# Designing a minibinder for a JAB domain-containing protein

The target is a JAB domain-containing protein from Candidatus Methanomassiliicoccus intestinalis.

Target sequence: MNRKRIWAIDVGLIESFNESAKASSPNEFASAMREENGVLTELVFLPGSIGSFTSATVPLHMLPIDFSLAGTVHSHPGYSNRPSDEDLHLFGSFGKVHIITCMPYDITSWRSYDKDGNEIKLEIVDI

Starting binder: DEEEEKKIYREIALSLIQFLKDQQNYIKRLKKKRRKRKLRISLRRMAKMFIRNSKYFDDELYDQFKDVLN

In silico complex, binder last:
């Protein structure tokens, strides 16, 4: 049971996705995330995550099929870290935990959601 | 069709290279050696996964990945 529930996030991951969000601004940054033992730990690049990539066919070997893939993170160019209807559809389609970060892209400017779009709490750890 | 996939692969690769560049700039600001090491390992893994199984791989892209990861 513990291995399947996401309960925490590494502070380094938060810093990493916020840095990518700042670098991508005003374009949205998006990425998948990996977990270990219920802790979100690192970013996993997905095709179309950065820039204006269209929905062209992506070879299957470029997709992460690793069991440790836990969910997604993306940034909003404004000050809201609340999901749009489009975000809610994505959350329901893929992953267990989803994070939205927003300006000013810092340790307090993100929120985490389950697949149904309900806000959840994650402990911040330093591993 | 094959030409189109090659263009898509190149666009994805360049986007990943830019992401890696941004993360490398962040690494320069990290104080703790442990955090730098962990992030470098993660970035190298990410690049390896992308490169390893692609028939559209090209020497110029390979050199760009190596430059970013050093």

Nothing here has been measured in a laboratory: every structure and every effect on binding is a computed prediction.

## Step 1: Arg35→Leu

What happens when leucine replaces Arg35 in the binder's second helix?

Result: Predicted affinity falls sharply. Arg35 forms a salt bridge with target Asp126, and the mutant cannot be placed reliably on the target. A positive charge here may help anchor the binder, so arginine stays.

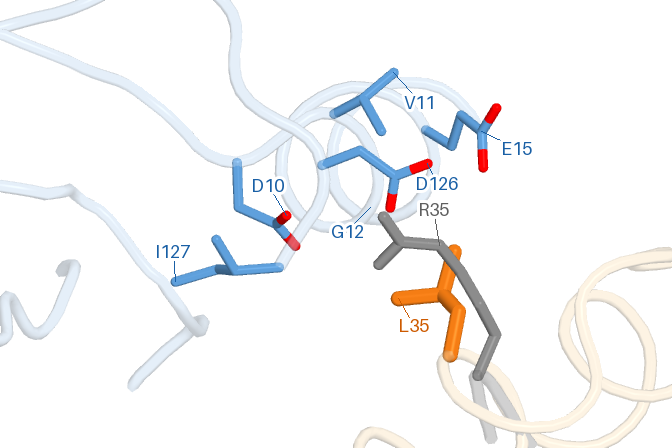
Arg35→Leu overlaid on the earlier pose, with the old side chain gray, the new one orange, and target residues including Asp10, Glu15 and Asp126 blue. Here and below, any dashes link polar atoms that lie close in one sampled model; the text follows the consensus of the predictions, so the two can differ.

## Step 2: Leu16→Tyr

How does the binder's first helix take to tyrosine in place of Leu16?

Result: The mutation is computed to be unfavorable and is dropped. Tyrosine keeps leucine's contact with target Phe45 and adds Pro64. Although other contacts form, binder Phe19 leaves target Ser20, Asp22 leaves Ala23, and Gln23 loses its hydrogen bond to the Ser16 backbone. The bulkier ring may unseat the helix.

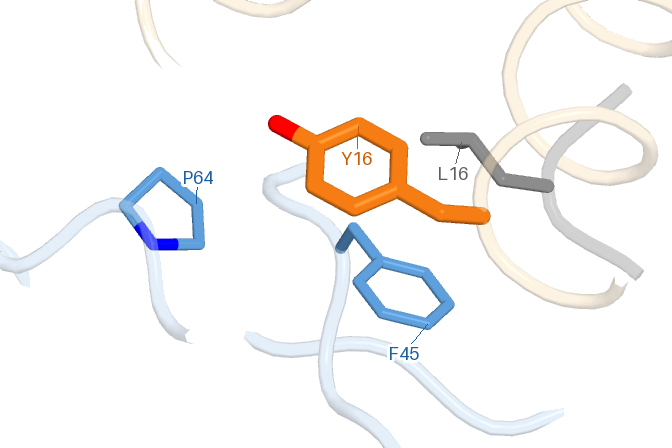
Leu16→Tyr beside target Phe45 and Pro64.

## Step 3: Arg35→Gln

What if binder Arg35 becomes glutamine, polar but uncharged?

Result: This is predicted to diminish binding greatly. The salt bridge to target Asp126 is no longer possible, and again no dependable binding arrangement emerges. Polarity apparently cannot replace charge, and the starting design stands.

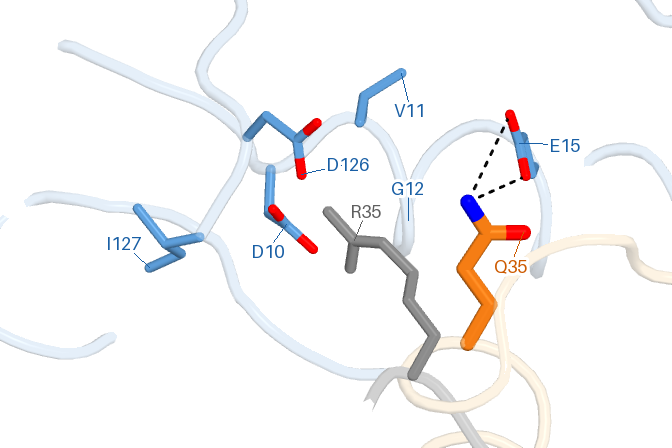
Arg35→Gln with target Asp10, Glu15, Asp126 and their neighbors.

## Step 4: Asp22→Val

What comes of exchanging Asp22, in the binder's first helix, for valine?

Result: Predicted affinity rises, making this the best design so far. Aspartate rests against target Ala23, whereas valine meets Ser20 as well, and binder Ser42 gains contact with target Glu42. A nonpolar side chain probably suits this uncharged patch because it sheds water more easily.

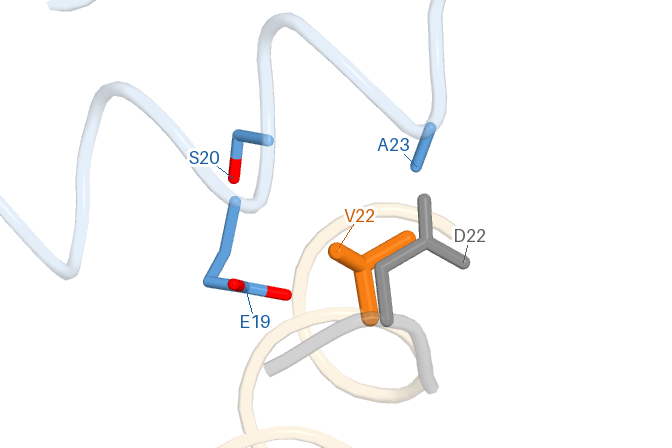
Asp22→Val near target Glu19, Ser20 and Ala23.

## Step 5: Leu16→Val

How does valine fare at binder position 16?

Result: It is computed to be strongly unfavorable, so leucine remains. Either residue touches target Phe45, but binder Ile12 now loses target Pro47, and binder Arg35 loses its bridge to Asp126. The shorter, branched side chain may alter how the binder sits.

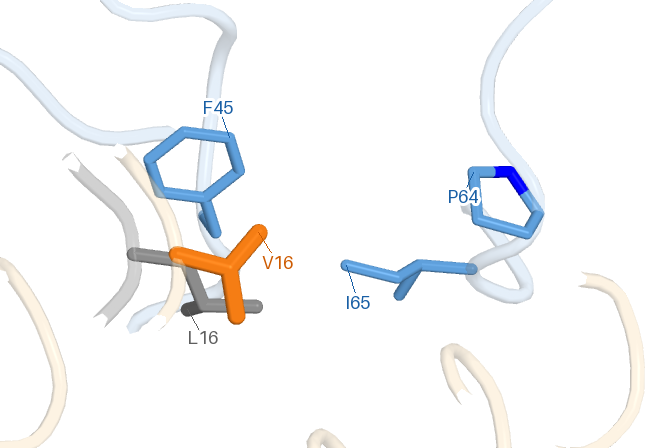
Leu16→Val with target Phe45, Pro64 and Ile65.

## Step 6: Met49→Glu

What does glutamate do in place of Met49 on the binder's second helix?

Result: Predicted affinity is essentially unchanged, and the mutation is not kept. Methionine lies against target Pro64, while glutamate only grazes target Arg34. This position seems to contribute little either way.

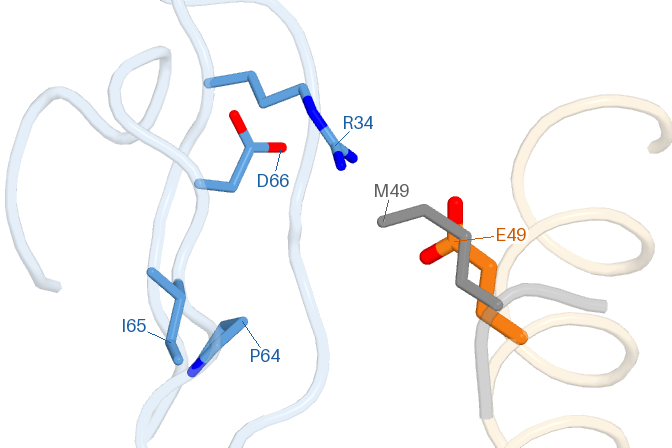
Met49→Glu with target Arg34, Pro64, Ile65 and Asp66.

## Step 7: Val22→Ser

Suppose binder Val22 becomes serine: what follows?

Result: Predicted affinity falls steeply, and valine is retained. Where valine covers target Ser20 and Ala23, serine just brushes Ala23, and binder Ser42 loses target Glu42. Together with step 4, this suggests that nonpolar bulk matters here, beyond simply removing a charge.

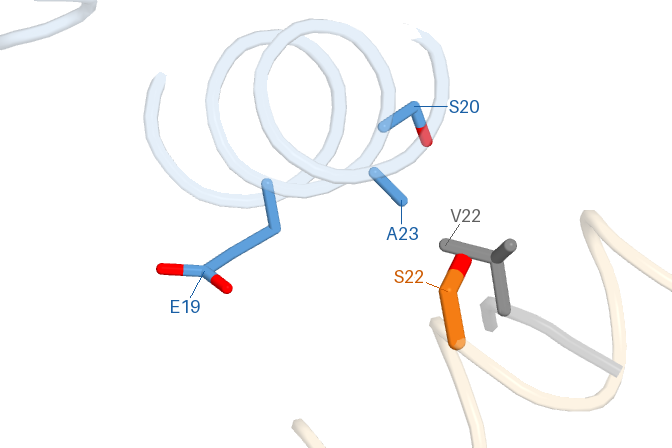
Val22→Ser near target Glu19, Ser20 and Ala23.

## Step 8: Met46→Gln

What is the effect of swapping Met46, in the binder's second helix, for glutamine?

Result: The swap is predicted to boost binding and joins Val22 in the best design so far. Methionine contacts target Phe45 and Pro64. Glutamine instead sits against Val44 and hydrogen-bonds to the backbone of Leu43 and Phe45. Its amide can both donate and accept, which likely suits the exposed backbone at the end of this target strand.

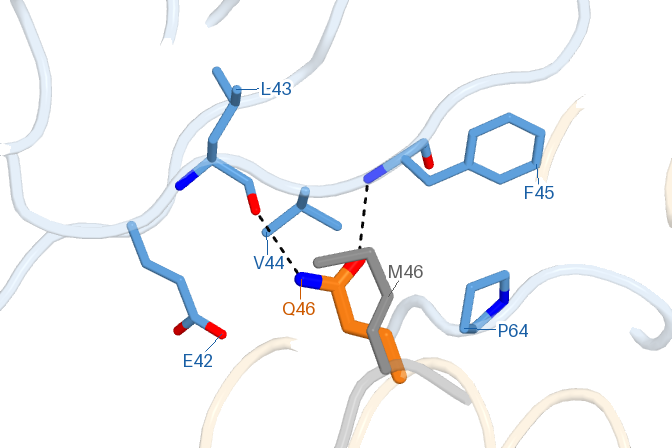
Met46→Gln alongside target Glu42, Leu43, Val44, Phe45 and Pro64.

## Step 9: Leu16→Val

With Gln46 in place, how does the binder respond to Leu16→Val?

Result: Predicted affinity falls, though less than in step 5, and leucine stays. Valine still reaches target Phe45, but binder Ile12 no longer does. With tyrosine also disfavored, leucine's size and shape appear to matter.

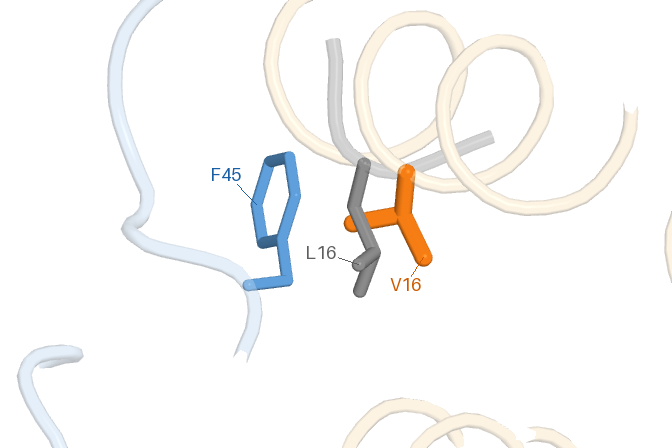
Leu16→Val beside target Phe45.

## Step 10: Tyr9→Phe

What if Tyr9, early in the binder's first helix, loses its hydroxyl to become phenylalanine?

Result: The mutation is computed to be about neutral and is set aside. Tyrosine leans on target Met62, whereas phenylalanine finds no lasting partner. That contact is probably worth little.

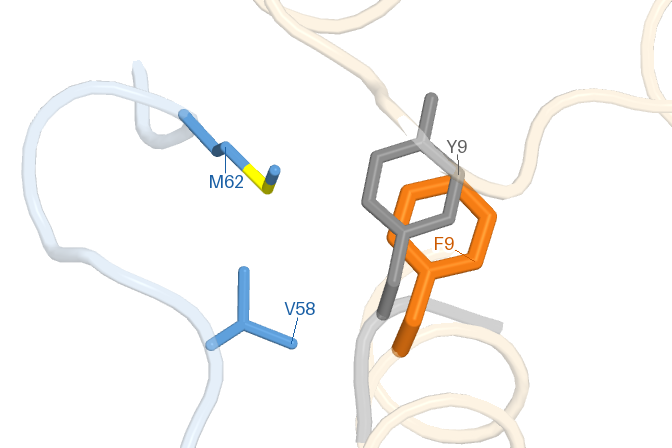
Tyr9→Phe with target Val58 and Met62.

## Step 11: Lys32→Pro

How does proline behave in place of Lys32, in the loop after the binder's first helix?

Result: Predicted affinity holds roughly level, and lysine is kept. Its salt bridge to target Asp126 disappears, and proline makes no stable contact instead. Binder Arg34 and Arg35 also engage Asp126, which may make lysine dispensable.

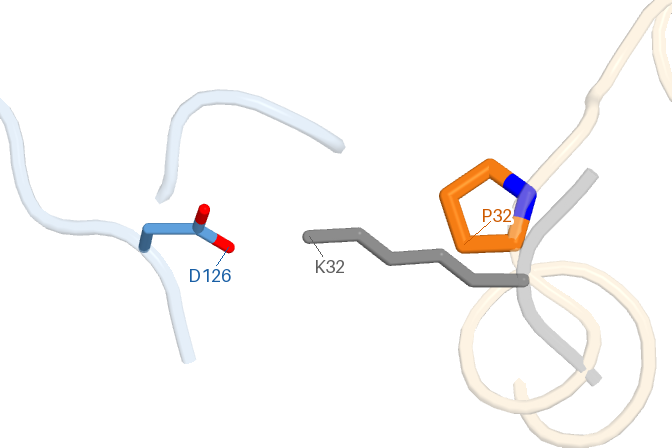
Lys32→Pro near target Asp126.

## Step 12: Phe19→Tyr + Arg35→His

What happens when tyrosine replaces Phe19 in the binder's first helix and histidine replaces Arg35 in its second?

Result: The pair is predicted to diminish binding severely and is discarded. Tyr19 keeps target Phe29 and Phe45 but trades Leu43 for a hydrogen bond to Ser31. Arginine's bridges to target Asp10 and Asp126 give way to faint contacts with Gly12, Glu15 and Asp126. Binder Gln23 also loses its bond to the target Ser16 backbone. Earlier steps make losing arginine a likely cause, but neither mutation is tested alone.

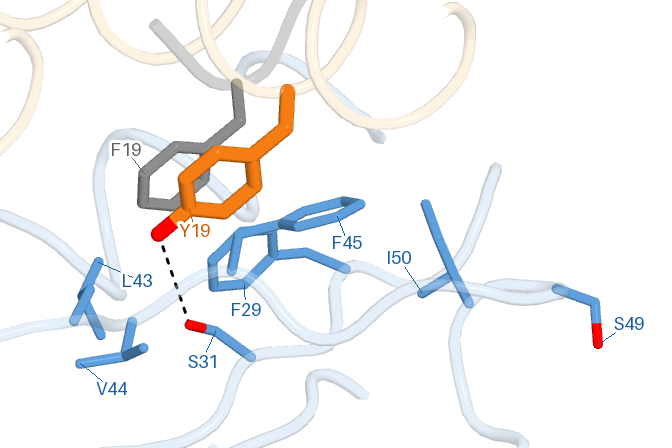
Phe19→Tyr among target residues including Phe29, Ser31, Leu43 and Phe45.

## Step 13: Tyr9→Asn + Gln46→Phe

How do asparagine at binder position 9 and phenylalanine at 46 fare together?

Result: They are computed to be highly unfavorable, and neither is kept. Asn9 loses target Met62, while Phe46 contacts target Phe45 and Pro64 without glutamine's backbone hydrogen bonds. The binder shifts, gaining some contacts but separating its Val22 from target Ala23 and breaking Gln23's bonds to target Ser20 and the Ser16 backbone. Step 10 points suspicion toward position 46, although asparagine could also weaken the first helix.

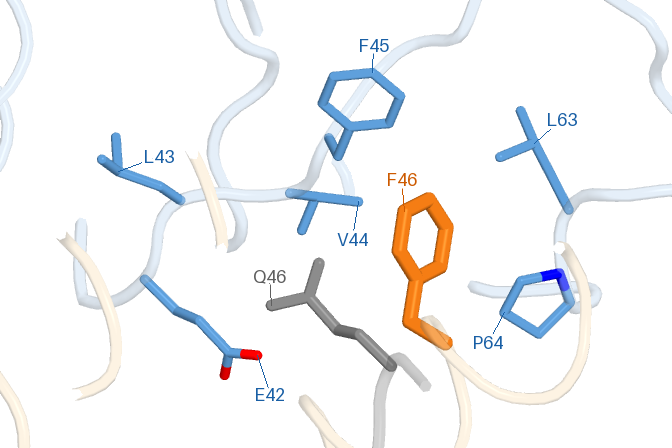
Gln46→Phe with target residues including Leu43, Val44, Phe45 and Pro64.

## Step 14: Ile12→Pro

What does proline do in place of Ile12, within the binder's first helix?

Result: Predicted affinity falls a long way, so isoleucine remains. It nestles against target Phe45 and Pro47, which proline scarcely reaches. Proline also lacks the backbone hydrogen a helix needs, so both packing and fold may suffer.

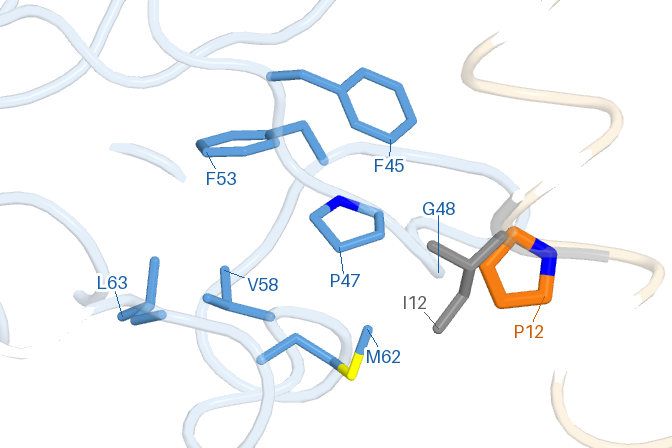
Ile12→Pro with target Phe45, Pro47, Met62 and nearby residues.

## Step 15: Ser15→Glu + Gln64→Met

What follows when Ser15 in the binder's first helix becomes glutamate and Gln64 in its third becomes methionine?

Result: The pair is computed to be favorable, and both enter the best design so far. Binder Glu15 preserves serine's contact with target Phe45 and adds a hydrogen bond to the backbone of Gly48, in a target loop. Position 64 has no persistent target contact before or after. Glutamate's longer reach is a plausible explanation, but the mutations' effects cannot be separated.

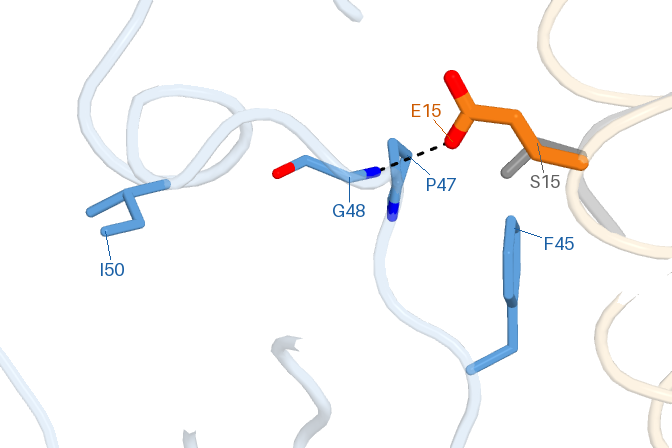
Ser15→Glu beside target Phe45, Pro47, Gly48 and Ile50.

## Step 16: Gln23→Leu

How does leucine compare with Gln23 in the binder's first helix?

Result: Predicted binding hardly moves, and glutamine stays. Leucine gives up hydrogen bonds to target Ser16 and Ser20, still touches Ser16 and adds Leu43. Binder Arg35 switches from target Asp10 to target Glu15, and binder Val22 loses target Glu19. The gains may offset the losses.

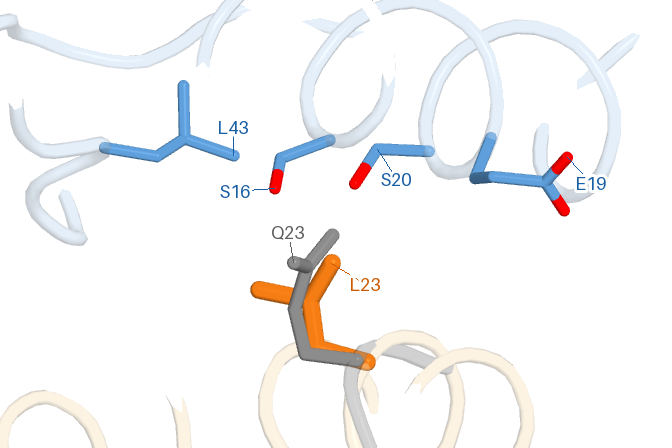
Gln23→Leu with target Ser16, Glu19, Ser20 and Leu43.

## Step 17: Lys21→Arg + Gln23→Leu

And if that leucine comes with arginine replacing binder Lys21 on the same helix?

Result: Predicted affinity is again about the same, and the pair is not adopted. Neither residue at position 21 engages the target consistently. Leu23 touches only target Ser16, without glutamine's hydrogen bonds, and binder Arg35 and Val22 change as in step 16. Arginine seems to add little.

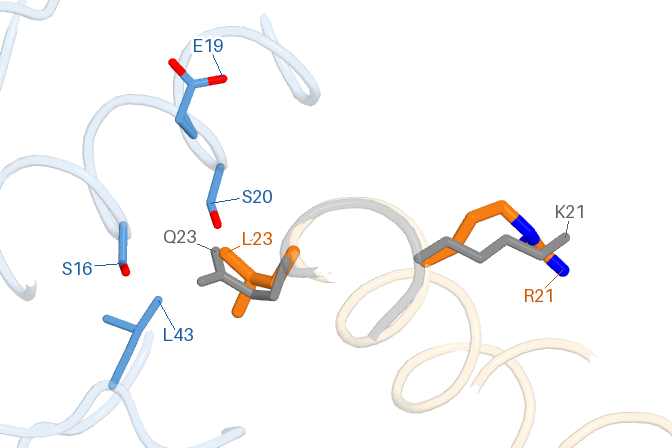
Gln23→Leu + Lys21→Arg with target Ser16, Glu19, Ser20 and Leu43.

## What this target wants from a binder

The best design overall carries Ser15→Glu + Asp22→Val + Met46→Gln + Gln64→Met. Its interface is confidently modelled, and its predicted binding is far better than the starting binder's.

Final binder: DEEEEKKIYREIALELIQFLKVQQNYIKRLKKKRRKRKLRISLRRQAKMFIRNSKYFDDELYDMFKDVLN

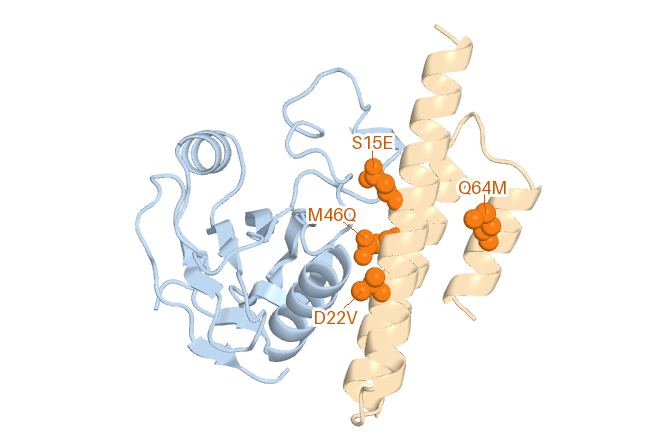
The final complex, with the target pale blue, the binder pale orange and side chains that differ from the start as orange spheres.

The predictions favor a nonpolar face on the binder's first helix: Ile12 and Leu16 against target Phe45, Phe19 among target Phe29, Leu43 and Phe45, and Val22 over target Ala23. Further along, binder Tyr26 hydrogen-bonds to target Glu15 and binder Arg29 pairs with target Glu19, though neither is tested by mutation.

Where the target exposes backbone, the predictions favor hydrogen-bonding side chains: binder Gln46 for target Leu43 and Phe45, and possibly binder Glu15 for target Gly48. They also favor a positively charged arginine at binder position 35, facing target Asp10 and Asp126.

Binder positions 9, 21, 23, 32 and 49 tolerate certain substitutions with no predicted gain. The predictions argue against removing Arg35, resizing Leu16, making position 22 polar, putting proline at 12, or giving up glutamine's hydrogen bonds at 46 for a nonpolar side chain.